The target is an archaeal death-on-curing family toxin from a type II toxin-antitoxin system.

Target sequence: MWEKISVKDILSINQQFDRGSVVNKGSLEYALKQANQTKSWLKACALLVRAVLIDHVFEEGNKRTAAGIMVAFFEQQQLTYDPELVAKTITDILMKNITSITQIERRITHAIIR

Starting nanobody, numbered sequentially: EVQLVESGGGVVQPGGSLRLSCAASGFTSGVIVMYWYRQAAGIERELIASITVSGRIRYADSVKGRFTISRDNSENTMYLQMNSLRAEDTGLYYCVKEIFKGRDSIRLYYVWGQGTLVTVSS

In silico complex, binder last:
Amino acid sequence: MWEKISVKDILSINQQFDRGSVVNKGSLEYALKQANQTKSWLKACALLVRAVLIDHVFEEGNKRTAAGIMVAFFEQQQLTYDPELVAKTITDILMKNITSITQIERRITHAIIR
Amino acid sequence: EVQLVESGGGVVQPGGSLRLSCAASGFTSGVIVMYWYRQAAGIERELIASITVSGRIRYADSVKGRFTISRDNSENTMYLQMNSLRAEDTGLYYCVKEIFKGRDSIRLYYVWGQGTLVTVSS
Repeated sequence: MWEKISVKDILSINQQFDRGSVVNKGSLEYALKQANQTKSWLKACALLVRAVLIDHVFEEGNKRTAAGIMVAFFEQQQLTYDPELVAKTITDILMKNITSITQIERRITHAIIR
Repeated sequence: EVQLVESGGGVVQPGGSLRLSCAASGFTSGVIVMYWYRQAAGIERELIASITVSGRIRYADSVKGRFTISRDNSENTMYLQMNSLRAEDTGLYYCVKEIFKGRDSIRLYYVWGQGTLVTVSS
């Protein structure tokens, strides 16, 4: 089970390098609702990453916010990950316009080290 | 370049308290997770506490209830309040931050402090 996440949690990540200015509130709220309904932390992570990257939730810093979301979930799950593969995952999702949650989940797991 | 400097270590008797601080230079934002590690002589570093930028906190079982991690958002400073100290808490305490390499980069890396020594002895 994973700890539910709020709008304030997502804003806090963006605020580390920008203002937390949300330009697509509807997409953020919908993604949070879906994420908090699943028992899968990985699906929740993928839903939020997709919203931030594809729907451009923030005025600035969507890529870095998505990377921070991945790290926040990995830290909550006490997982070891490769920071370079986190960056690659974000770049691949955006450059290839990946919108399938299942495909985003798989790419997120590629950053995990065991 | 980002540099981390710990302070507040020292010698205390069992049952005593210390407060460690971690100050950073060379950046204003971009920190995602902050950690305290400790290392006793002859053993591997132990993660003892972490706090995310959103305020989510975790503790190792060995320190839960005795240690408190916190941060000052306006000063970009992290603290570790250590109460009810025991001999087994003796060790070198490191602050660690996971940060973005630059304002235009999505690459993350870990920055380690030099450590501050805590000695708990009669």

All structures and binding outcomes described here were predicted by computer, and none was measured in an assay.

## Step 1: V53N, S54K, K101R and L108V

In the binder's CDR2, Val53 rested against the target's Ser12, Ile13 and Gln16, and Ser54 against its Asp9. In CDR3, Lys101 had no steady contact, while Leu108 grazed target Val71 and Pro83.

Together, the four replacements were predicted to be highly detrimental to binding relative to the starting design, which remained the parent. The variant could not be placed confidently on the target. Making position 53 polar may have spoiled its packing, but no single replacement could be blamed.

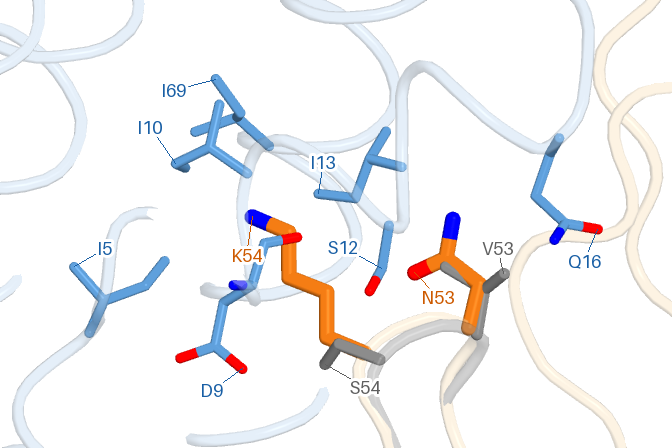
V53N and S54K laid onto the parent's pose near target Asp9, Ser12, Ile13 and Gln16, with old side chains gray, new ones orange and target residues blue. Only one of the repeated predictions is pictured each time, with dashes for its possible hydrogen bonds; the description keeps to bonds found in a majority of the models.

## Step 2: Y35N, D104Y, S105I and Y110N

The binder's Tyr35 packed against and hydrogen-bonded to target Glu75, and its Tyr110 lay on target Pro83. Its Asp104 and Ser105 only brushed target Arg64.

The computed verdict on this set was strongly destabilizing for binding. No reliable pose emerged. Trading two aromatic rings for small amides plausibly removed useful packing, though the other replacements may have contributed.

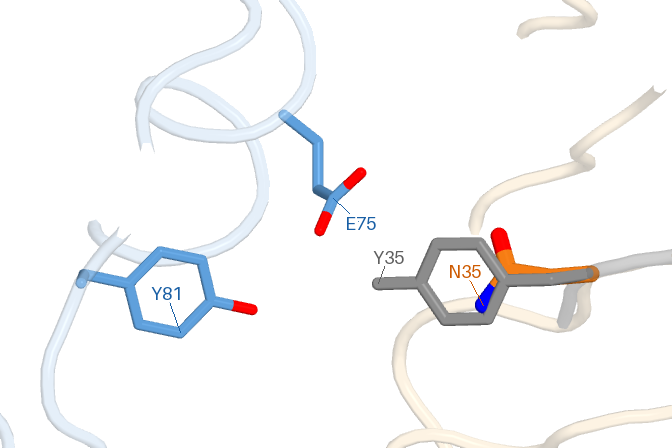
Y35N laid onto the parent's pose beside target Glu75 and Tyr81.

## Step 3: V33L, K101F, I106P and Y109R

Binder Val33 touched target Glu75, and binder Ile106 sat among the target's Lys63, Arg64, Ala87 and Ile90. The binder's Lys101 and Tyr109 made no lasting contact.

When introduced together, these replacements severely impaired predicted binding and left the pose uncertain. Proline restricts the backbone and could have distorted CDR3, but it was not tested alone.

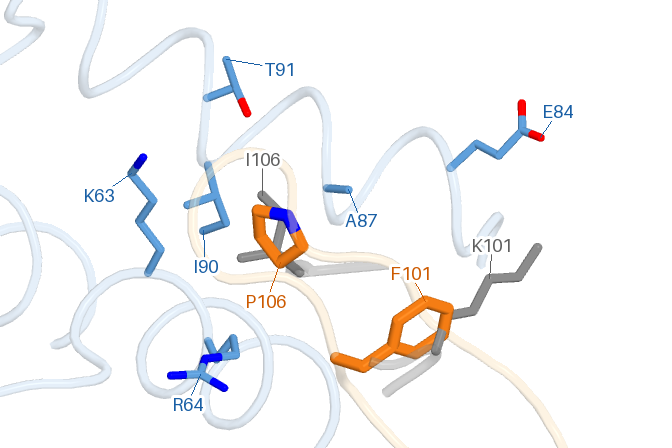
I106P and K101F, with target Lys63, Arg64, Ala87 and Ile90.

## Step 4: V31G

Val31, in the binder's CDR1, made only glancing contact with target Gln16.

Against the target, the V31G form was predicted to perform worse than the parent. Gly31 still grazed Gln16, and binder Arg56 gained a hydrogen bond to the backbone of target Glu3. These contacts did not explain the decline, though glycine may have made the loop too flexible.

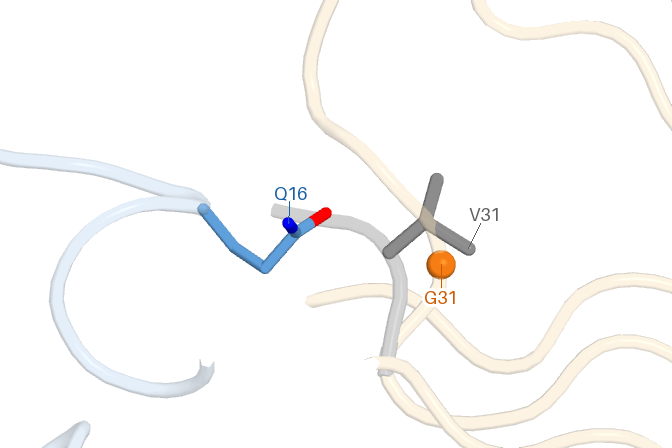
V31G beside target Gln16.

## Step 5: R103L

The binder's Arg103 hydrogen-bonded to the backbone of target Phe17, while its own backbone bonded to target Arg64.

With R103L applied, contact with the target was expected to weaken sharply. The variant had no dependable pose. Leucine's side chain cannot donate a hydrogen bond, so CDR3 probably lost a polar anchor.

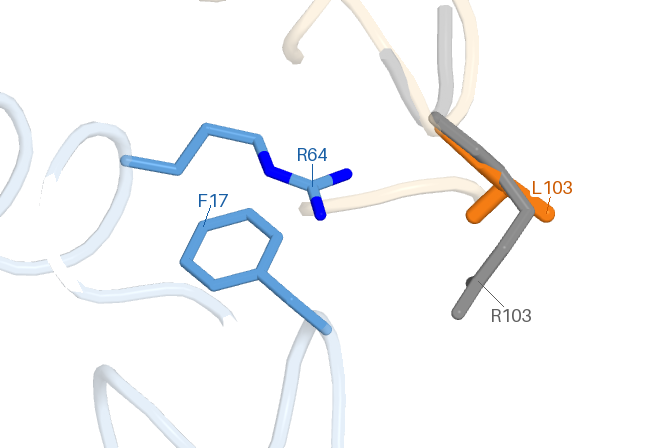
R103L with target Phe17 and Arg64.

## Step 6: V53H

This replacement changed only binder Val53, which lay against Ser12, Ile13 and Gln16 on a target helix.

The model suggested that V53H left affinity far lower than before. No convincing complex formed, perhaps because histidine's larger, more polar ring could not fit where valine had.

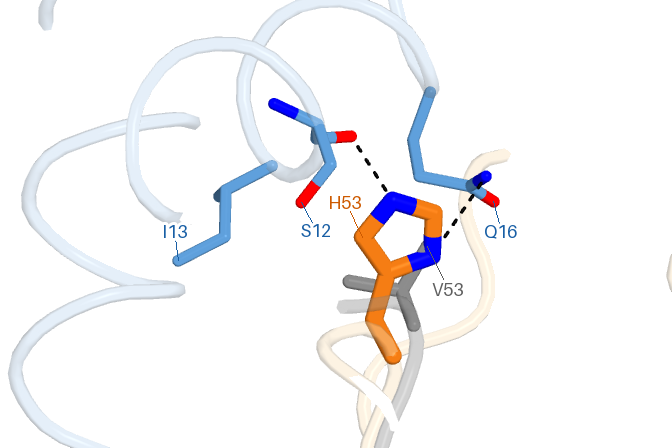
V53H near target Ser12, Ile13 and Gln16.

## Step 7: S54T

Next door in CDR2, the binder's Ser54 packed against target Asp9.

S54T was predicted to be highly beneficial for binding, and the variant became the parent. Thr54 kept the Asp9 contact and also reached target Ile13. Threonine retains serine's hydroxyl and adds a methyl group, which likely gave that hydrophobic side chain a partner with little extra bulk.

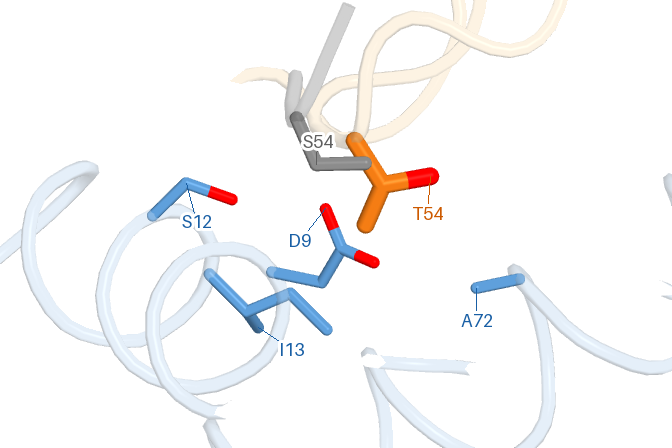
S54T among target Asp9, Ser12, Ile13 and Ala72.

## Step 8: V53L

In the new parent, binder Val53 still met the target's Ser12, Ile13 and Gln16.

For V53L, the modelled verdict was strongly destabilizing for binding. Leu53 kept Ile13 and Gln16 but lost Ser12, and the backbone of binder Val31 lost a hydrogen bond to target Gln16. Since leucine is also hydrophobic, this site seemed to need valine's compact shape, consistent with the histidine result.

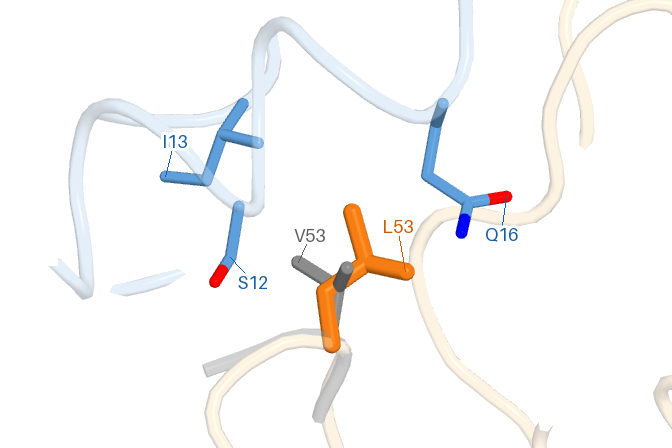
V53L against target Ser12, Ile13 and Gln16.

## Step 9: Y110I

Tyr110, in the binder's CDR3, rested on target Pro83.

Introducing Y110I greatly impaired predicted binding. Ile110 made no steady contact with the target. Aromatic rings stack well against proline, and the shorter, branched isoleucine apparently could not reach it. Losing this ring may also have mattered in step 2.

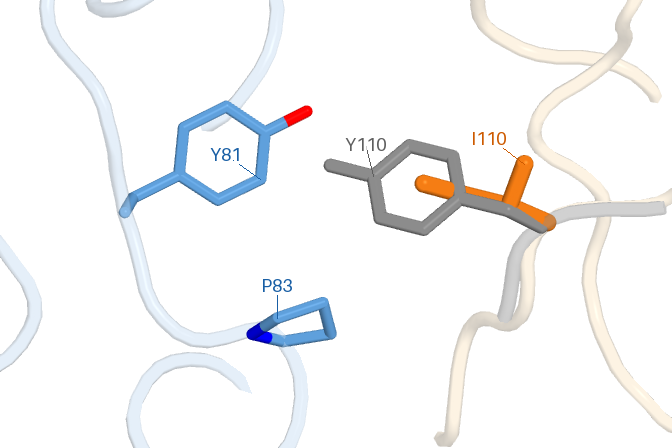
Y110I near target Tyr81 and Pro83.

## Step 10: R107N

The binder's Arg107 formed a salt bridge with target Glu84.

The R107N form performed on a par with the parent in the predictions and was not carried forward. Asn107 gave up the bridge and only brushed target Ala87. The charge pair probably contributed little, as often happens when water competes for both partners.

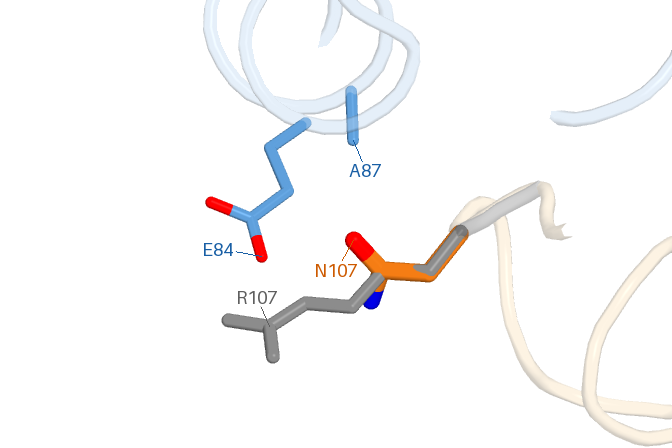
R107N with target Glu84 and Ala87.

## Step 11: E98L

Binder Glu98 packed against and hydrogen-bonded to target Tyr81. It also sat close to another negative charge, target Glu75.

With E98L applied, binding was expected to strengthen, and the replacement joined S54T in the parent. Leu98 packed against target Val71 and Tyr81, while binder Arg56 gained contact with target Gln76. Relieving charge repulsion and adding hydrophobic contact likely outweighed the lost hydrogen bond.

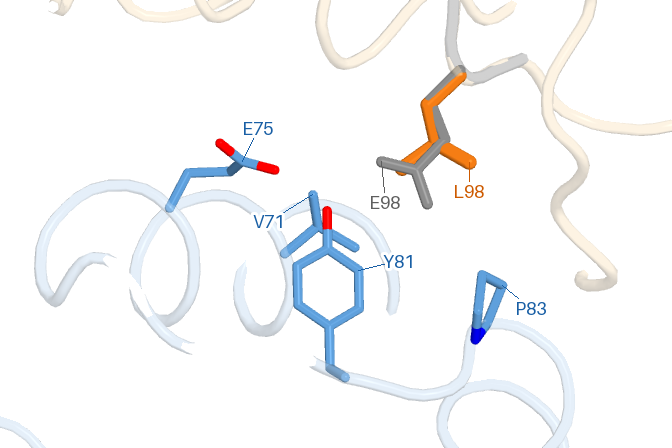
E98L among target Val71, Glu75, Tyr81 and Pro83.

## Step 12: F100W

The ring of binder Phe100 nestled against the target's Phe17, Arg64 and Ala67.

The model suggested that F100W left affinity about where it was, so Phe100 stayed. Trp100 kept target Phe17 and Arg64 and exchanged Ala67 for Ile13, Gln16 and Gly68. The binder's Ile32 and Leu98 gained contacts with target Ile13 and Pro83, respectively, but its Val53 lost a backbone hydrogen bond to target Ser12. The gains and losses may have cancelled.

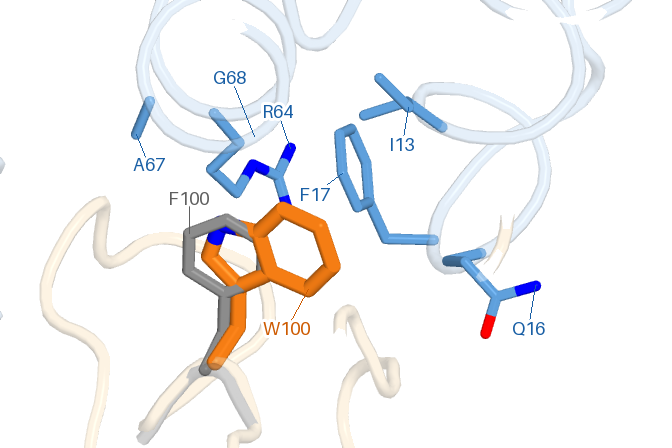
F100W with target Ile13, Gln16, Phe17, Arg64, Ala67 and Gly68.

## Step 13: S29W

Ser29, in the binder's CDR1, only skimmed target Gln16.

S29W was predicted to be roughly neutral for binding and was not kept. Trp29 grazed target Phe17, while binder Val53 lost its packing and backbone hydrogen bond with target Ser12. Position 29 seemed too peripheral for a large ring to help, and the Ser12 contacts appeared dispensable.

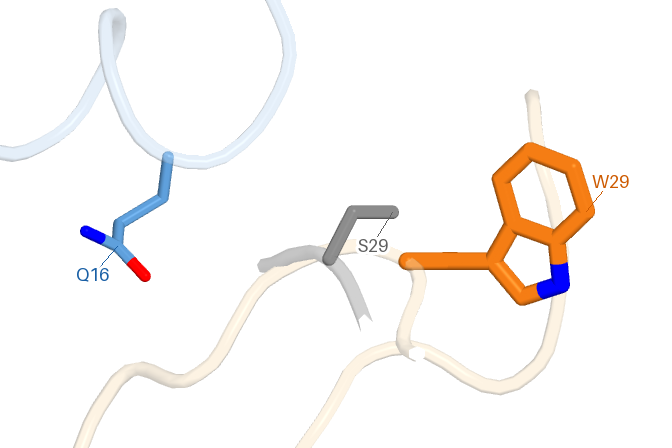
S29W near target Gln16.

## Step 14: I32L, M34E, R56F and D104Y

The binder's Ile32 lay on target Gly68 and Val71, and its Met34 had no steady contact. Its Arg56 formed a salt bridge with target Glu3 and touched target Gln76, while its Asp104 grazed target Arg64.

The computed verdict was stabilizing for binding, and all four replacements entered the parent. Leu32 kept the same partners, Glu34 made no steady contact, and Tyr104 still only grazed Arg64. Phe56 gave up the salt bridge and lay against target Glu75 and Gln76, while binder Leu98 gained target Pro83. Packing of the new ring against the carbon portions of those polar side chains may have helped, but its share was not isolated.

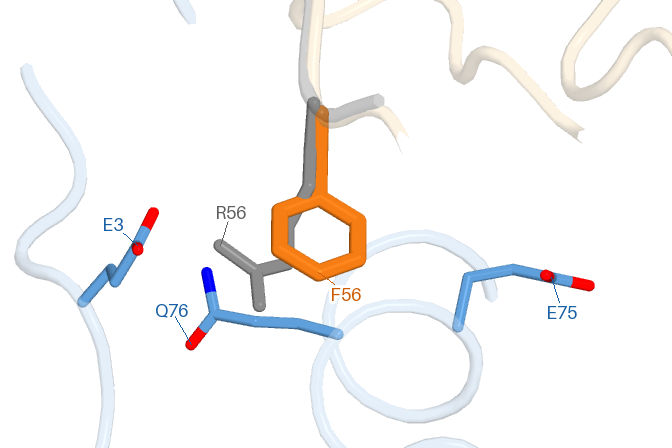
R56F with target Glu3, Glu75 and Gln76.

## Step 15: V33L

Binder Val33 packed against target Glu75, as did binder Tyr35.

When introduced alone, V33L impaired predicted binding. Leu33 still touched Glu75, but Tyr35 no longer packed against it. The longer side chain probably crowded an already snug arrangement.

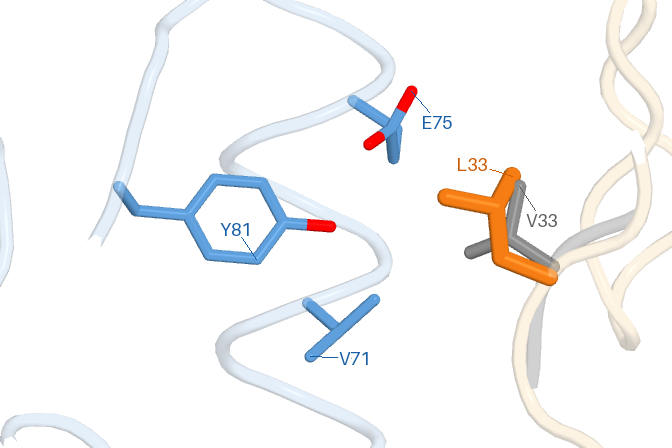
V33L near target Val71, Glu75 and Tyr81.

## Step 16: L32D, T52S, S105T and I106Y

The binder's Leu32 covered target Gly68 and Val71, and its Thr52 touched target Glu75. In CDR3, Ser105 brushed target Arg64, and Ile106 met the target's Lys63, Arg64, Ala87 and Ile90.

This form was predicted to perform far worse than the parent. Asp32 left its patch and merely grazed target Gln16, while Ser52 scarcely reached Glu75. Yet CDR3 gained contacts: Tyr106 kept its partners and hydrogen-bonded to target Thr91, the backbones of Gly102 and Thr105 bonded to target Arg64, and Arg107 met target Ala87. Putting a charge on a hydrophobic patch may have outweighed these gains, although the four effects could not be separated.

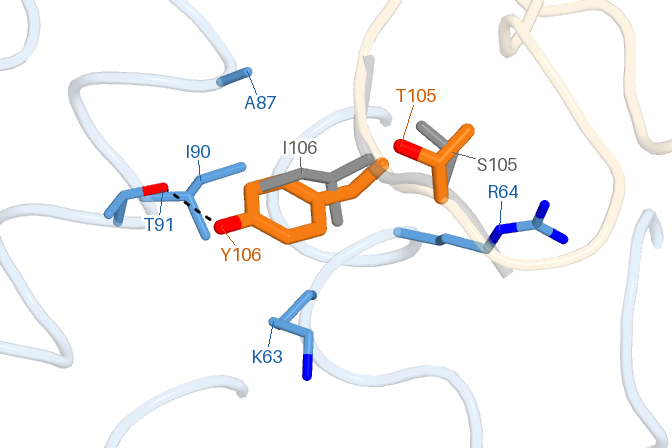
I106Y and S105T with target Lys63, Arg64, Ala87, Ile90 and Thr91.

## Step 17: V33Y

Val33 was one of several binder residues gathered around target Glu75.

With V33Y applied, binding was expected to weaken greatly. Tyr33 touched target Val71 as well as Glu75, and binder Arg58 gained a hydrogen bond to the backbone of target Gln76. However, Glu75 lost its salt bridge to Arg58 and its packing with binder Thr52 and Phe56. As with leucine, extra bulk likely displaced useful neighbours.

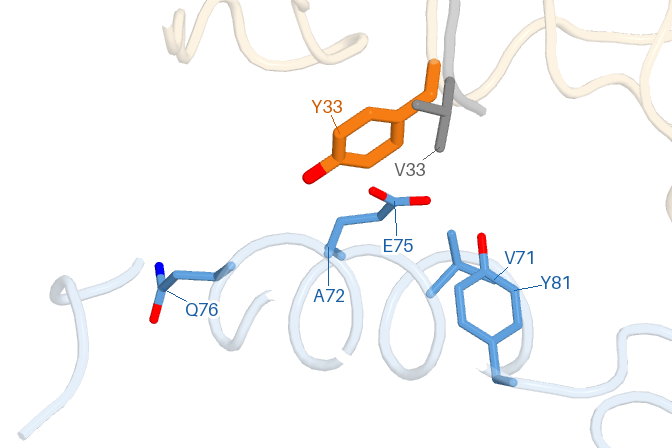
V33Y among target Val71, Ala72, Glu75, Gln76 and Tyr81.

## What the predictions favor

The best design was the variant from step 14, carrying I32L, M34E, S54T, R56F, E98L and D104Y. Its modelled interface was confident, and its predicted binding was far better than that of the starting design.

Final sequence: EVQLVESGGGVVQPGGSLRLSCAASGFTSGVLVEYWYRQAAGIERELIASITVTGFIRYADSVKGRFTISRDNSENTMYLQMNSLRAEDTGLYYCVKLIFKGRYSIRLYYVWGQGTLVTVSS

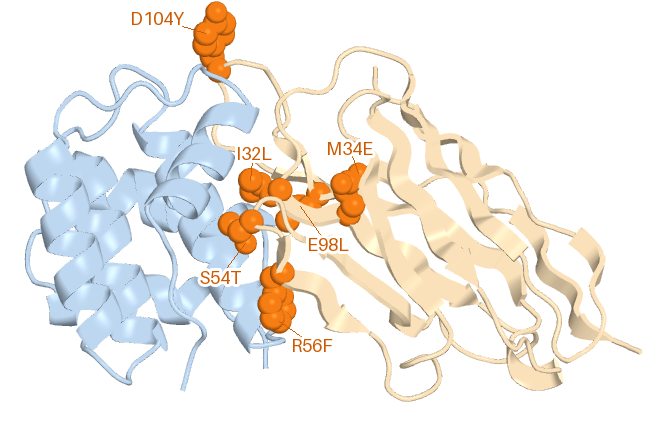
The whole final complex, with the target pale blue, the binder pale orange and side chains that differ from the start as orange spheres.

The predictions favor compact, branched binder residues against target Ile13: valine at 53 and threonine at 54. Around target Glu75, they favor a small Val33 that leaves room for the binder's Tyr35, Thr52, Phe56 and Arg58, with leucine in place of an acid at 98. A hydrophobic residue at binder position 32 appears to suit target Gly68 and Val71, though that evidence came from combined replacements.

In CDR3, the preferred features are an aromatic ring at 110 on target Pro83, arginine at 103, and phenylalanine or tryptophan at 100 near target Phe17 and Arg64. Binder Ile106 packed broadly but was never varied alone, while positions 29 and 107 tolerated the replacements tried.

The changes to avoid, by these predictions, are extra bulk at binder positions 33 and 53, glycine at 31, aliphatic substitutes for Arg103 or Tyr110, and negative charge facing the target's Val71 or Glu75.